The target is a redoxin domain-containing protein from Bacteroidota.

Target sequence: MKTARNFTFRMLMILFAIPVLAGKNPDRIPRMDFDTFESLLHKDNDTLYIVNFWATWCKPCVKELPDFEKIRTEYNGQKVSVLLVSLDFPNKHEELLIPFVDKNNLQSEVIHLIDVDANKWIDKVSSSWSGAIPATLIYKGEFRKFHEGQMSYEELKTIVESEK

Starting minibinder sequence: MSEEKQLEYAKQFYNLALKRLKERLEELGVGELFEKNLEEVIQKGEDFTKIFQAQVFKHMPDVTDEEVLKLIEGFAEMFVDYMVERLQEQ

This is the structural model for those sequences.
């Protein structure tokens, strides 16, 4: 009889703790190595994917973000996807990246690519890429265009209207 | 920014990155890995310096000296984290 009372108390503690511990979502902006990220560059469907590489410390990157957000909003509900890939320093995820996304109300999907071995993966994004940002990959099926440097809303819209 | 000043900052990054790598390896009790792997340390330091130069001077033409110094610190920390992991792997 002493064992049955202790068993009941221990079962309640375990059940209560498990749901509480499992409910937290620490990855509001997912952090990825390149092996995890790579599949996002090769989706084979009717969606046009706009993949922008940026960082909070990159003034030209930040300056163009409103144009990507404008495309995201304009084509919402259509087969156009905007992904904002941050190359912020891995140790600045909580200090700089998350507050920046909140302050600027970025509505596009954001991920943090934390794979610092950039020389091994830059060419897998585009053989012409120096690794510098801003840079943008746009793809749909066999259509694939990479641009190193800033892109205007007009440039983005022209490509989207041509390939959507 | 002048080509001479750009080269000066690139050297400053390279020297800081290698210095901090050596310091970090010593703090971890594996300081000998620096000298044992010096050829790779130099080559990777040069590779990261090329990335730093392209990013900062080619693709951020309006960068200020203060911003460059902050980027030197950030890129040096990235280099150190990368190399520590790499050198402690077989």
């Amino acid at each position: 009889m002493k064992t049955a009372r202790n068993f009941t108390f221990r079962m309640l503690m375990i059940l209560f703790a498990i749901p509480v511990l499992a409910g937290k979502n620490p990855d509001r902006i997912p952090r990825m190595d390149f092996d995890t990220f790579e599949s996002l560059l090769h989706k084979d469907n009717d969606t046009l994917y706009i993949v922008n590489f940026w960082a909070t410390w990159c003034k030209p990157c930040v300056k163009e973000l409103p144009d990507f957000e404008k495309i995201r909003t304009e084509y919402n509900g259509q087969k156009v996807s905007v992904l904002l890939v941050s190359l912020d320093f891995p140790n600045k995820h909580e200090e700089l990246l998350i507050p920046f996304v909140d302050k600027n109300n970025l509505q596009s999907e954001v991920i943090h690519l934390i794979d610092v071995d950039a020389n091994k993966w830059i060419d897998k994004v585009s053989s012409s890429w120096s690794g510098a940002i801003p840079a943008t990959l746009i793809y749909k099926g066999e259509f694939r265009k990479f641009h190193e440097g800033q892109m205007s809303y007009e440039e983005l819209k022209t490509i989207v209207e041509s390939e959507k | 920014m002048s080509e001479e000043k750009q080269l000066e900052y690139a050297k400053q990054f390279y020297n800081l990155a290698l210095k901090r790598l050596k310091e970090r390896l010593e703090e971890l009790g594996v300081g000998e890995l620096f000298e044992k792997n010096l050829e790779e340390v130099i080559q990777k330091g040069e590779d990261f310096t090329k990335i730093f130069q392209a990013q900062v001077f080619k693709h951020m033409p309006d960068v200020t000296d203060e911003e460059v110094l902050k980027l030197i610190e950030g890129f040096a920390e990235m280099f150190v984290d990368y190399m520590v992991e790499r050198l402690q792997e077989q």

All structures and binding outcomes described here are computed predictions, and none has been measured experimentally.

The first variant carries p.Gln55His + p.Met78Trp + p.Tyr82Arg. Binder Gln55, in helix 2, lies against target Trp57, Ala132 and Ile133, hydrogen-bonding to the Ile133 backbone. In helix 3, Met78 touches target Phe89 and Val116, and Tyr82 touches target Val116 and Asp117. Versus the starting design, this variant is predicted to be a much weaker binder. It cannot be placed reliably on the target, and no single mutation can be blamed.

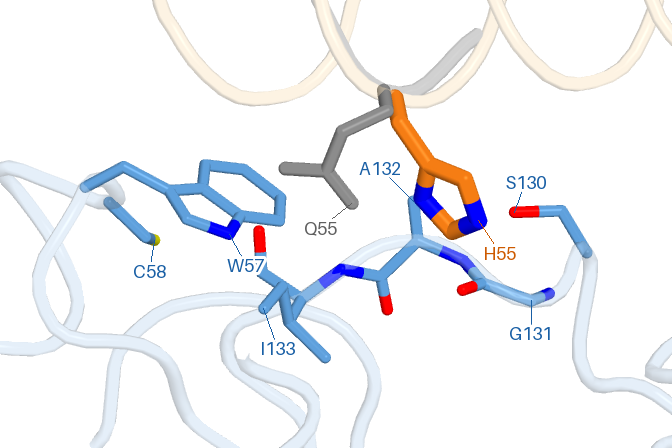
p.Gln55His overlaid on the earlier pose near target Trp57, Ala132 and Ile133, with the old side chain gray, the new one orange and target residues blue. Only one of the repeated predictions is pictured each time, with dashes for its possible hydrogen bonds; the text counts only contacts that most of the models share.

The next variant is p.Gly45Ala + p.Gly74Asp + p.Gln88Lys. Binder Gly74, in helix 3, only grazes target Phe89, while Gly45 in helix 2 and Gln88 in helix 3 make no lasting contact. The predicted hold on the target is much stronger, and all three mutations are carried forward. Asp74 now rests against Phe89, and binder Lys44 gains a salt bridge to target Asp117, although binder Asp47 also approaches that like charge. Replacing flexible glycines may steady both helices, but the contributions cannot be separated.

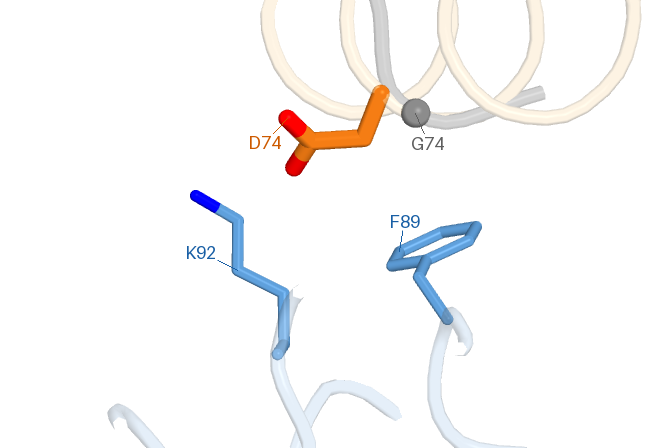
p.Gly74Asp with target Phe89 and Lys92.

The mutation p.Glu89Ser alters a residue at the end of binder helix 3 that has no regular partner on the target. The modeled complex suggests that binding is essentially unchanged from the best design so far, and the mutation is not kept. Serine also stays clear of the target, which probably explains the indifference.

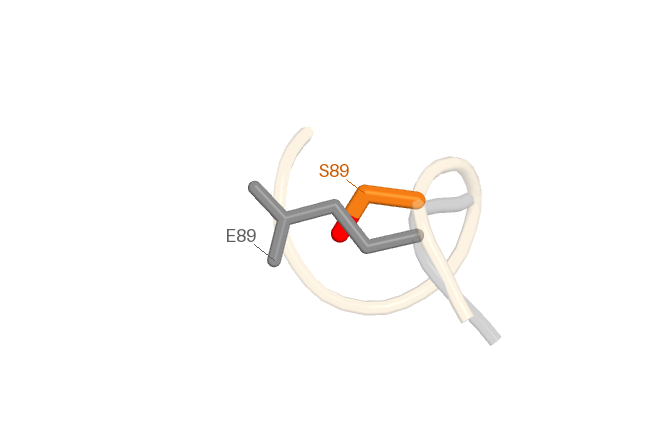
p.Glu89Ser, with no target residue near enough to show.

The variant p.Glu67Lys + p.Tyr82Arg + p.Arg86Ile changes helix 3. Binder Glu67 forms a salt bridge with target Lys59, Tyr82 touches target Val116 and hydrogen-bonds to Asp117, and Arg86 sits near the like-charged target Lys120. Together, these mutations are predicted to undermine the interaction severely, and they are dropped. No dependable arrangement of the complex emerges. Reversing the charge opposite Lys59 and removing the tyrosine ring may outweigh any relief of repulsion at Lys120.

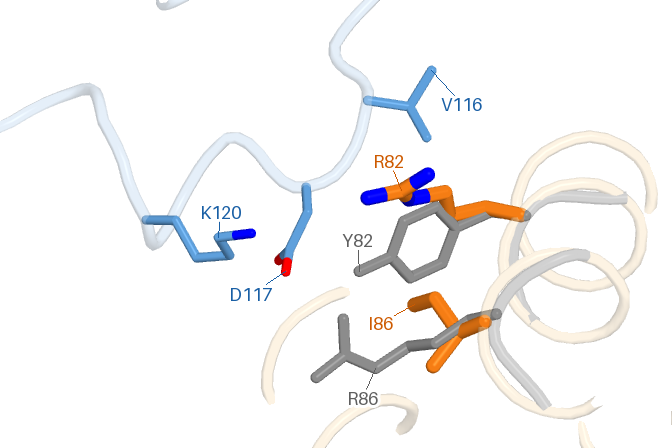
p.Tyr82Arg + p.Arg86Ile overlaid on the earlier pose, with target Val116, Asp117 and Lys120.

In p.Glu77Asn, the binder changes a helix 3 glutamate that hydrogen-bonds to target Asn91. Versus the best design so far, this variant is expected to bind far more weakly. Asn77 makes no persistent contact, and binder Lys44 and Phe48 lose their packing against target Asp117 and Val116, respectively. The shorter, neutral side chain probably cannot reach Asn91.

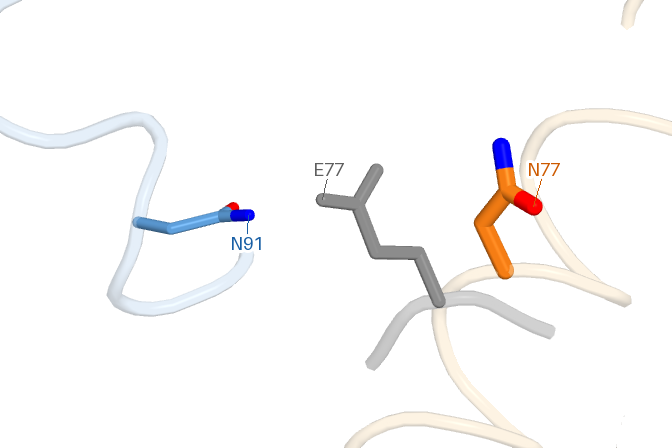
p.Glu77Asn with target Asn91.

The mutation p.Glu67Gln replaces the binder's salt-bridge partner for target Lys59. The modeled hold on the target is much weaker, so Glu67 stays. The binder's position becomes too uncertain to assign contacts. Because glutamine is nearly the same size as glutamate, the negative charge is likely what matters, consistent with the earlier variant containing lysine here.

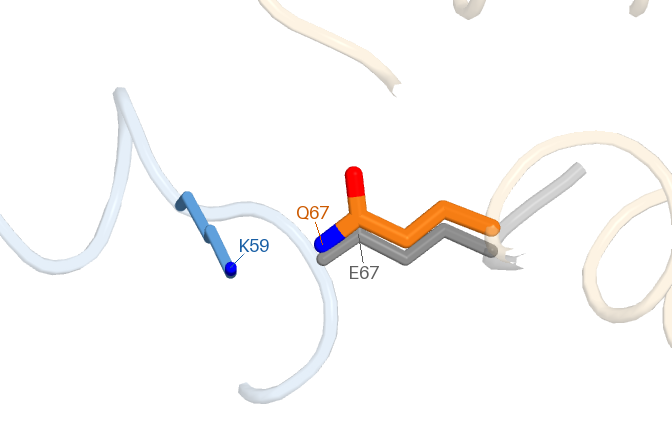
p.Glu67Gln with target Lys59.

The variant p.Ile51Met + p.Gln55Arg + p.Tyr82Pro spans helices 2 and 3. Binder Ile51 brushes target Ala118, Ile122, Ser130 and Gly131, Gln55 bonds to the target's Ile133 backbone, and Tyr82 meets target Val116 and Asp117. The modeling suggests that the combination greatly loosens binding, and it is discarded. The new contacts cannot be determined. Proline may disrupt helix 3 and arginine may crowd the site of Gln55, though neither is tested alone.

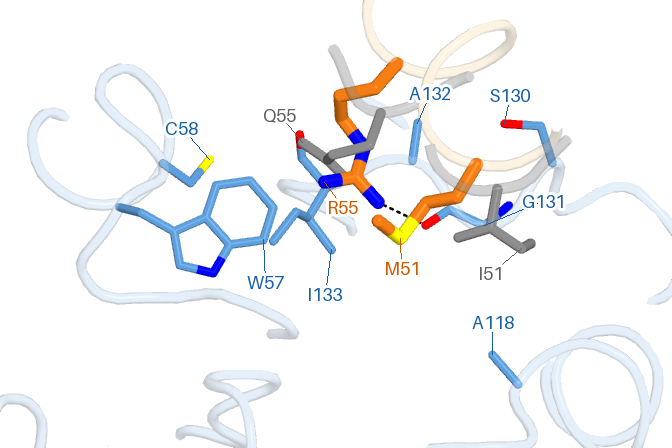
p.Ile51Met + p.Gln55Arg with target Trp57, Ala118 and Ser130 to Ile133.

With p.Asp74Asn, an amide replaces the binder carboxylate beside target Phe89. This mutation is predicted to undermine the interaction greatly, so Asp74 remains. Asn74 still touches Phe89, but binder Lys44 loses its salt bridge to target Asp117. Contact with the ring therefore seems insufficient. The charge may matter through attraction to nearby target Lys92, although no salt bridge is seen there.

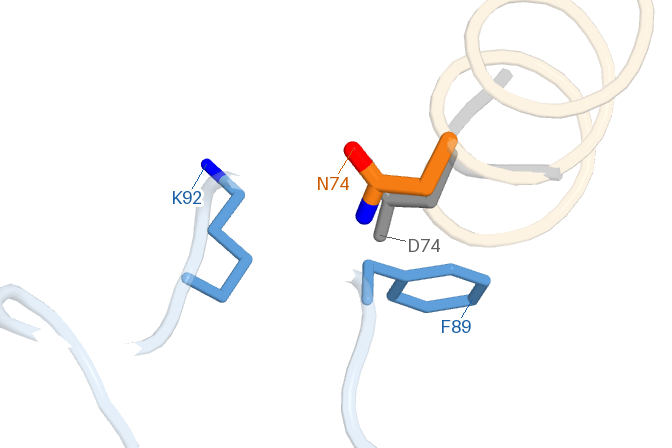
p.Asp74Asn with target Phe89 and Lys92.

The mutation p.Tyr82Met exchanges the binder ring that lies against target Val116 and Asp117 and hydrogen-bonds to the latter. Versus the best design so far, this variant is predicted to be the weaker binder, and tyrosine is retained. Methionine touches both residues but lacks the hydrogen bond. Binder Arg86 gains a salt bridge to Asp117, while binder Lys44 and Phe48 lose some packing. The hydroxyl and rigid ring probably supply something that a flexible nonpolar chain cannot.

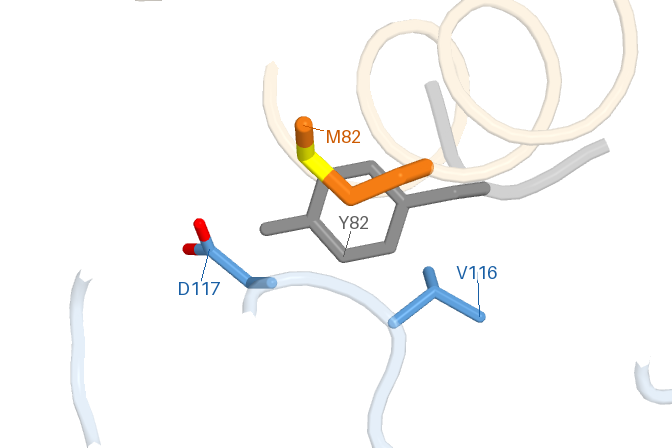
p.Tyr82Met with target Val116 and Asp117.

The variant p.Gln55Leu + p.Met60Ala + p.Leu71Ala changes binder residues surrounding target Trp57, from helix 2, the following loop and helix 3, respectively. Met60 also touches target Pro60. The computed hold on the target is far weaker, and the mutations are set aside. No trustworthy placement is found. The alanines presumably leave Trp57 less covered, and a leucine side chain cannot hydrogen-bond, but these effects are confounded.

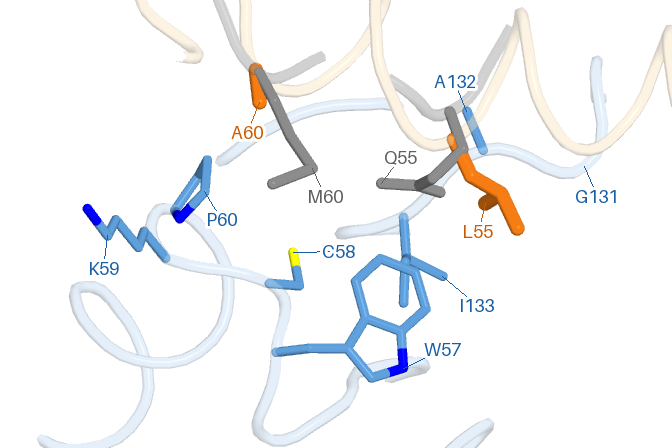
p.Gln55Leu + p.Met60Ala overlaid on the earlier pose, with target Trp57, Pro60, Ala132 and Ile133.

In p.Gln55Val + p.Asp74Val + p.Glu77Tyr, the replaced binder residues have contacts that include target Ile133, Phe89 and Asn91, respectively. The modeling suggests much looser binding than for the best design so far, which stands. The bound geometry is unresolved. The result fits the single mutations at positions 74 and 77, and valine's low helix propensity may add to the cost.

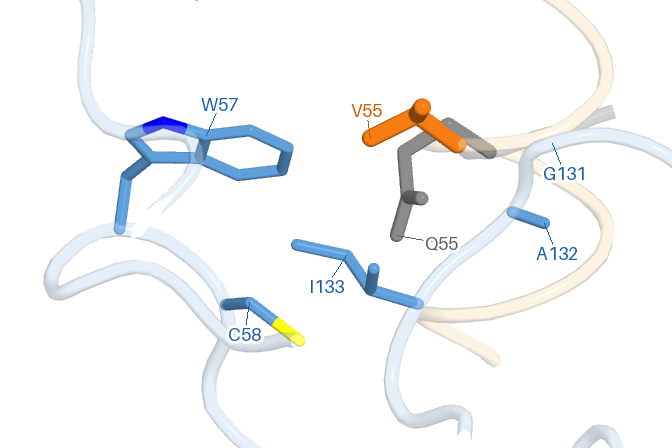
p.Gln55Val overlaid on the earlier pose, with target Trp57, Ala132 and Ile133.

The mutation p.Phe48Asn replaces a ring in binder helix 2 that rests on target Val116 and Asp117. With this change, the predicted interaction is badly undermined, so Phe48 is kept. Asn48 finds no stable partner, and binder Lys44 and Asp47 lose packing against target Asp117 and Asn119, respectively. A small polar side chain probably cannot cover the nonpolar Val116.

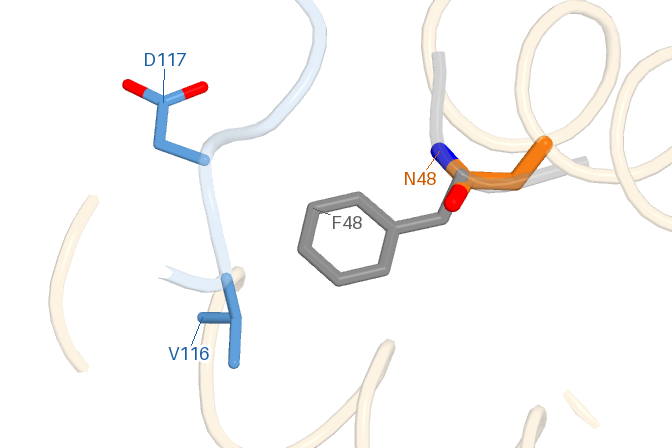
p.Phe48Asn with target Val116 and Asp117.

The mutation p.Phe34Tyr adds a hydroxyl to a binder helix 2 residue that does not consistently touch the target. Versus the best design so far, this variant is predicted to be the stronger binder, and Tyr34 is carried forward. Tyrosine makes no lasting contact either, so the interface contacts do not explain the gain.

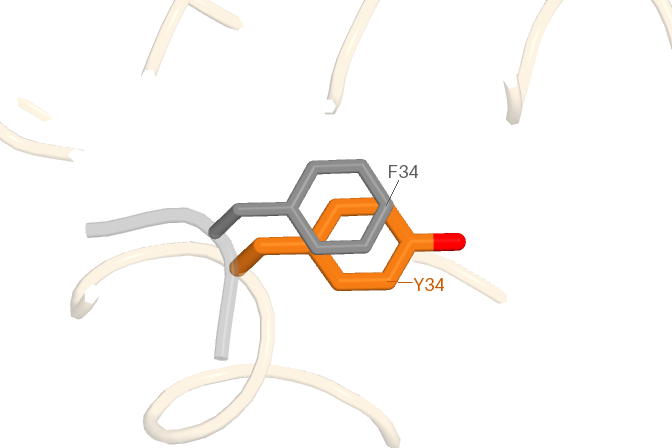
p.Phe34Tyr, with no target residue near enough to show.

In p.Met78Arg, the binder changes a helix 3 residue lying against target Phe89, Pro90 and Val116. The modeled hold on the target is stronger, and Arg78 is adopted. Arginine keeps the same partners, plausibly using its long hydrocarbon stem while its charged tip stays solvated. Helix 2 contacts also shift, which may contribute. Binder Ala54 meets target Ser130 and Ala132, while Gln55 bonds to the target's Gly131 backbone and gives up packing against Trp57 and Ala132.

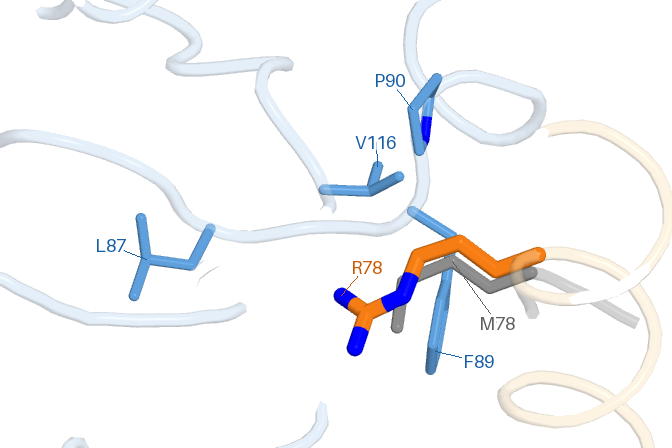
p.Met78Arg with target Leu87, Phe89, Pro90 and Val116.

The mutation p.Phe75Leu replaces a ring in binder helix 3 that contacts target Trp57 and Phe89. The modeled complex suggests that it sharply loosens binding relative to the best design so far, and it is not kept. Leu75 reaches only Phe89. Binder Gln55 returns to target Trp57 and Ile133, but binder Phe48 and Ala54 lose target Val116 and Ser130, respectively. Leucine is probably too small to bridge the two aromatic residues.

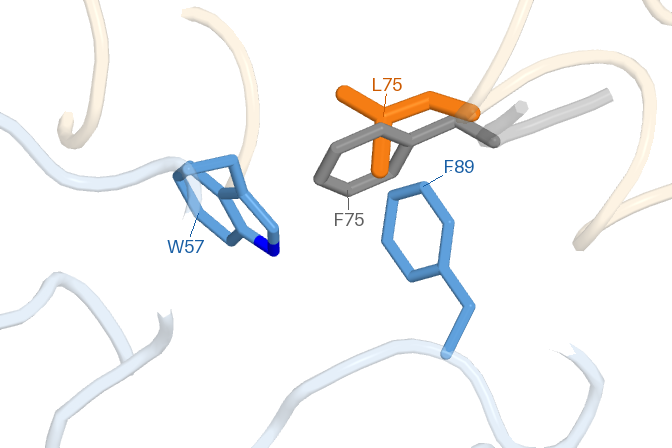
p.Phe75Leu with target Trp57 and Phe89.

The best design overall carries p.Phe34Tyr + p.Gly45Ala + p.Gly74Asp + p.Met78Arg + p.Gln88Lys. Its interface is modeled with confidence, and it is predicted to bind far better than the starting design.

Final sequence: MSEEKQLEYAKQFYNLALKRLKERLEELGVGELYEKNLEEVIQKAEDFTKIFQAQVFKHMPDVTDEEVLKLIEDFAERFVDYMVERLKEQ

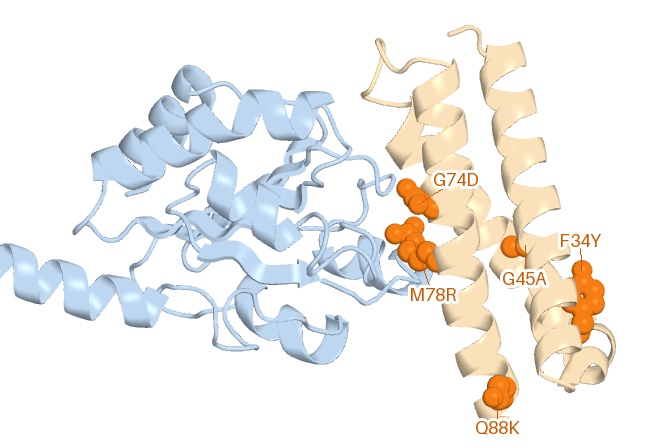
The final complex, with the target pale blue, the binder pale orange and side chains that differ from the start as orange spheres.

The predictions favor a binder that covers the target's nonpolar loop residues with large side chains. Binder Phe75 spans target Trp57 and Phe89, Phe48 and Tyr82 cover target Val116 and Asp117, and arginine is preferred to methionine at position 78. Binder Gln55, Met60 and Leu71 also line the interface, although they are changed only in combination.

Around this core, the predictions favor specific polar groups on the binder: Glu67 opposite target Lys59, Asp74 beside target Phe89, Glu77 reaching target Asn91, and the Tyr82 hydroxyl at target Asp117. Tyr34 is favored without any steady contact. The changes to avoid are neutralizing these acidic residues, replacing the interface rings with nonaromatic side chains and, on less direct evidence, placing proline or valine within the contacting helices.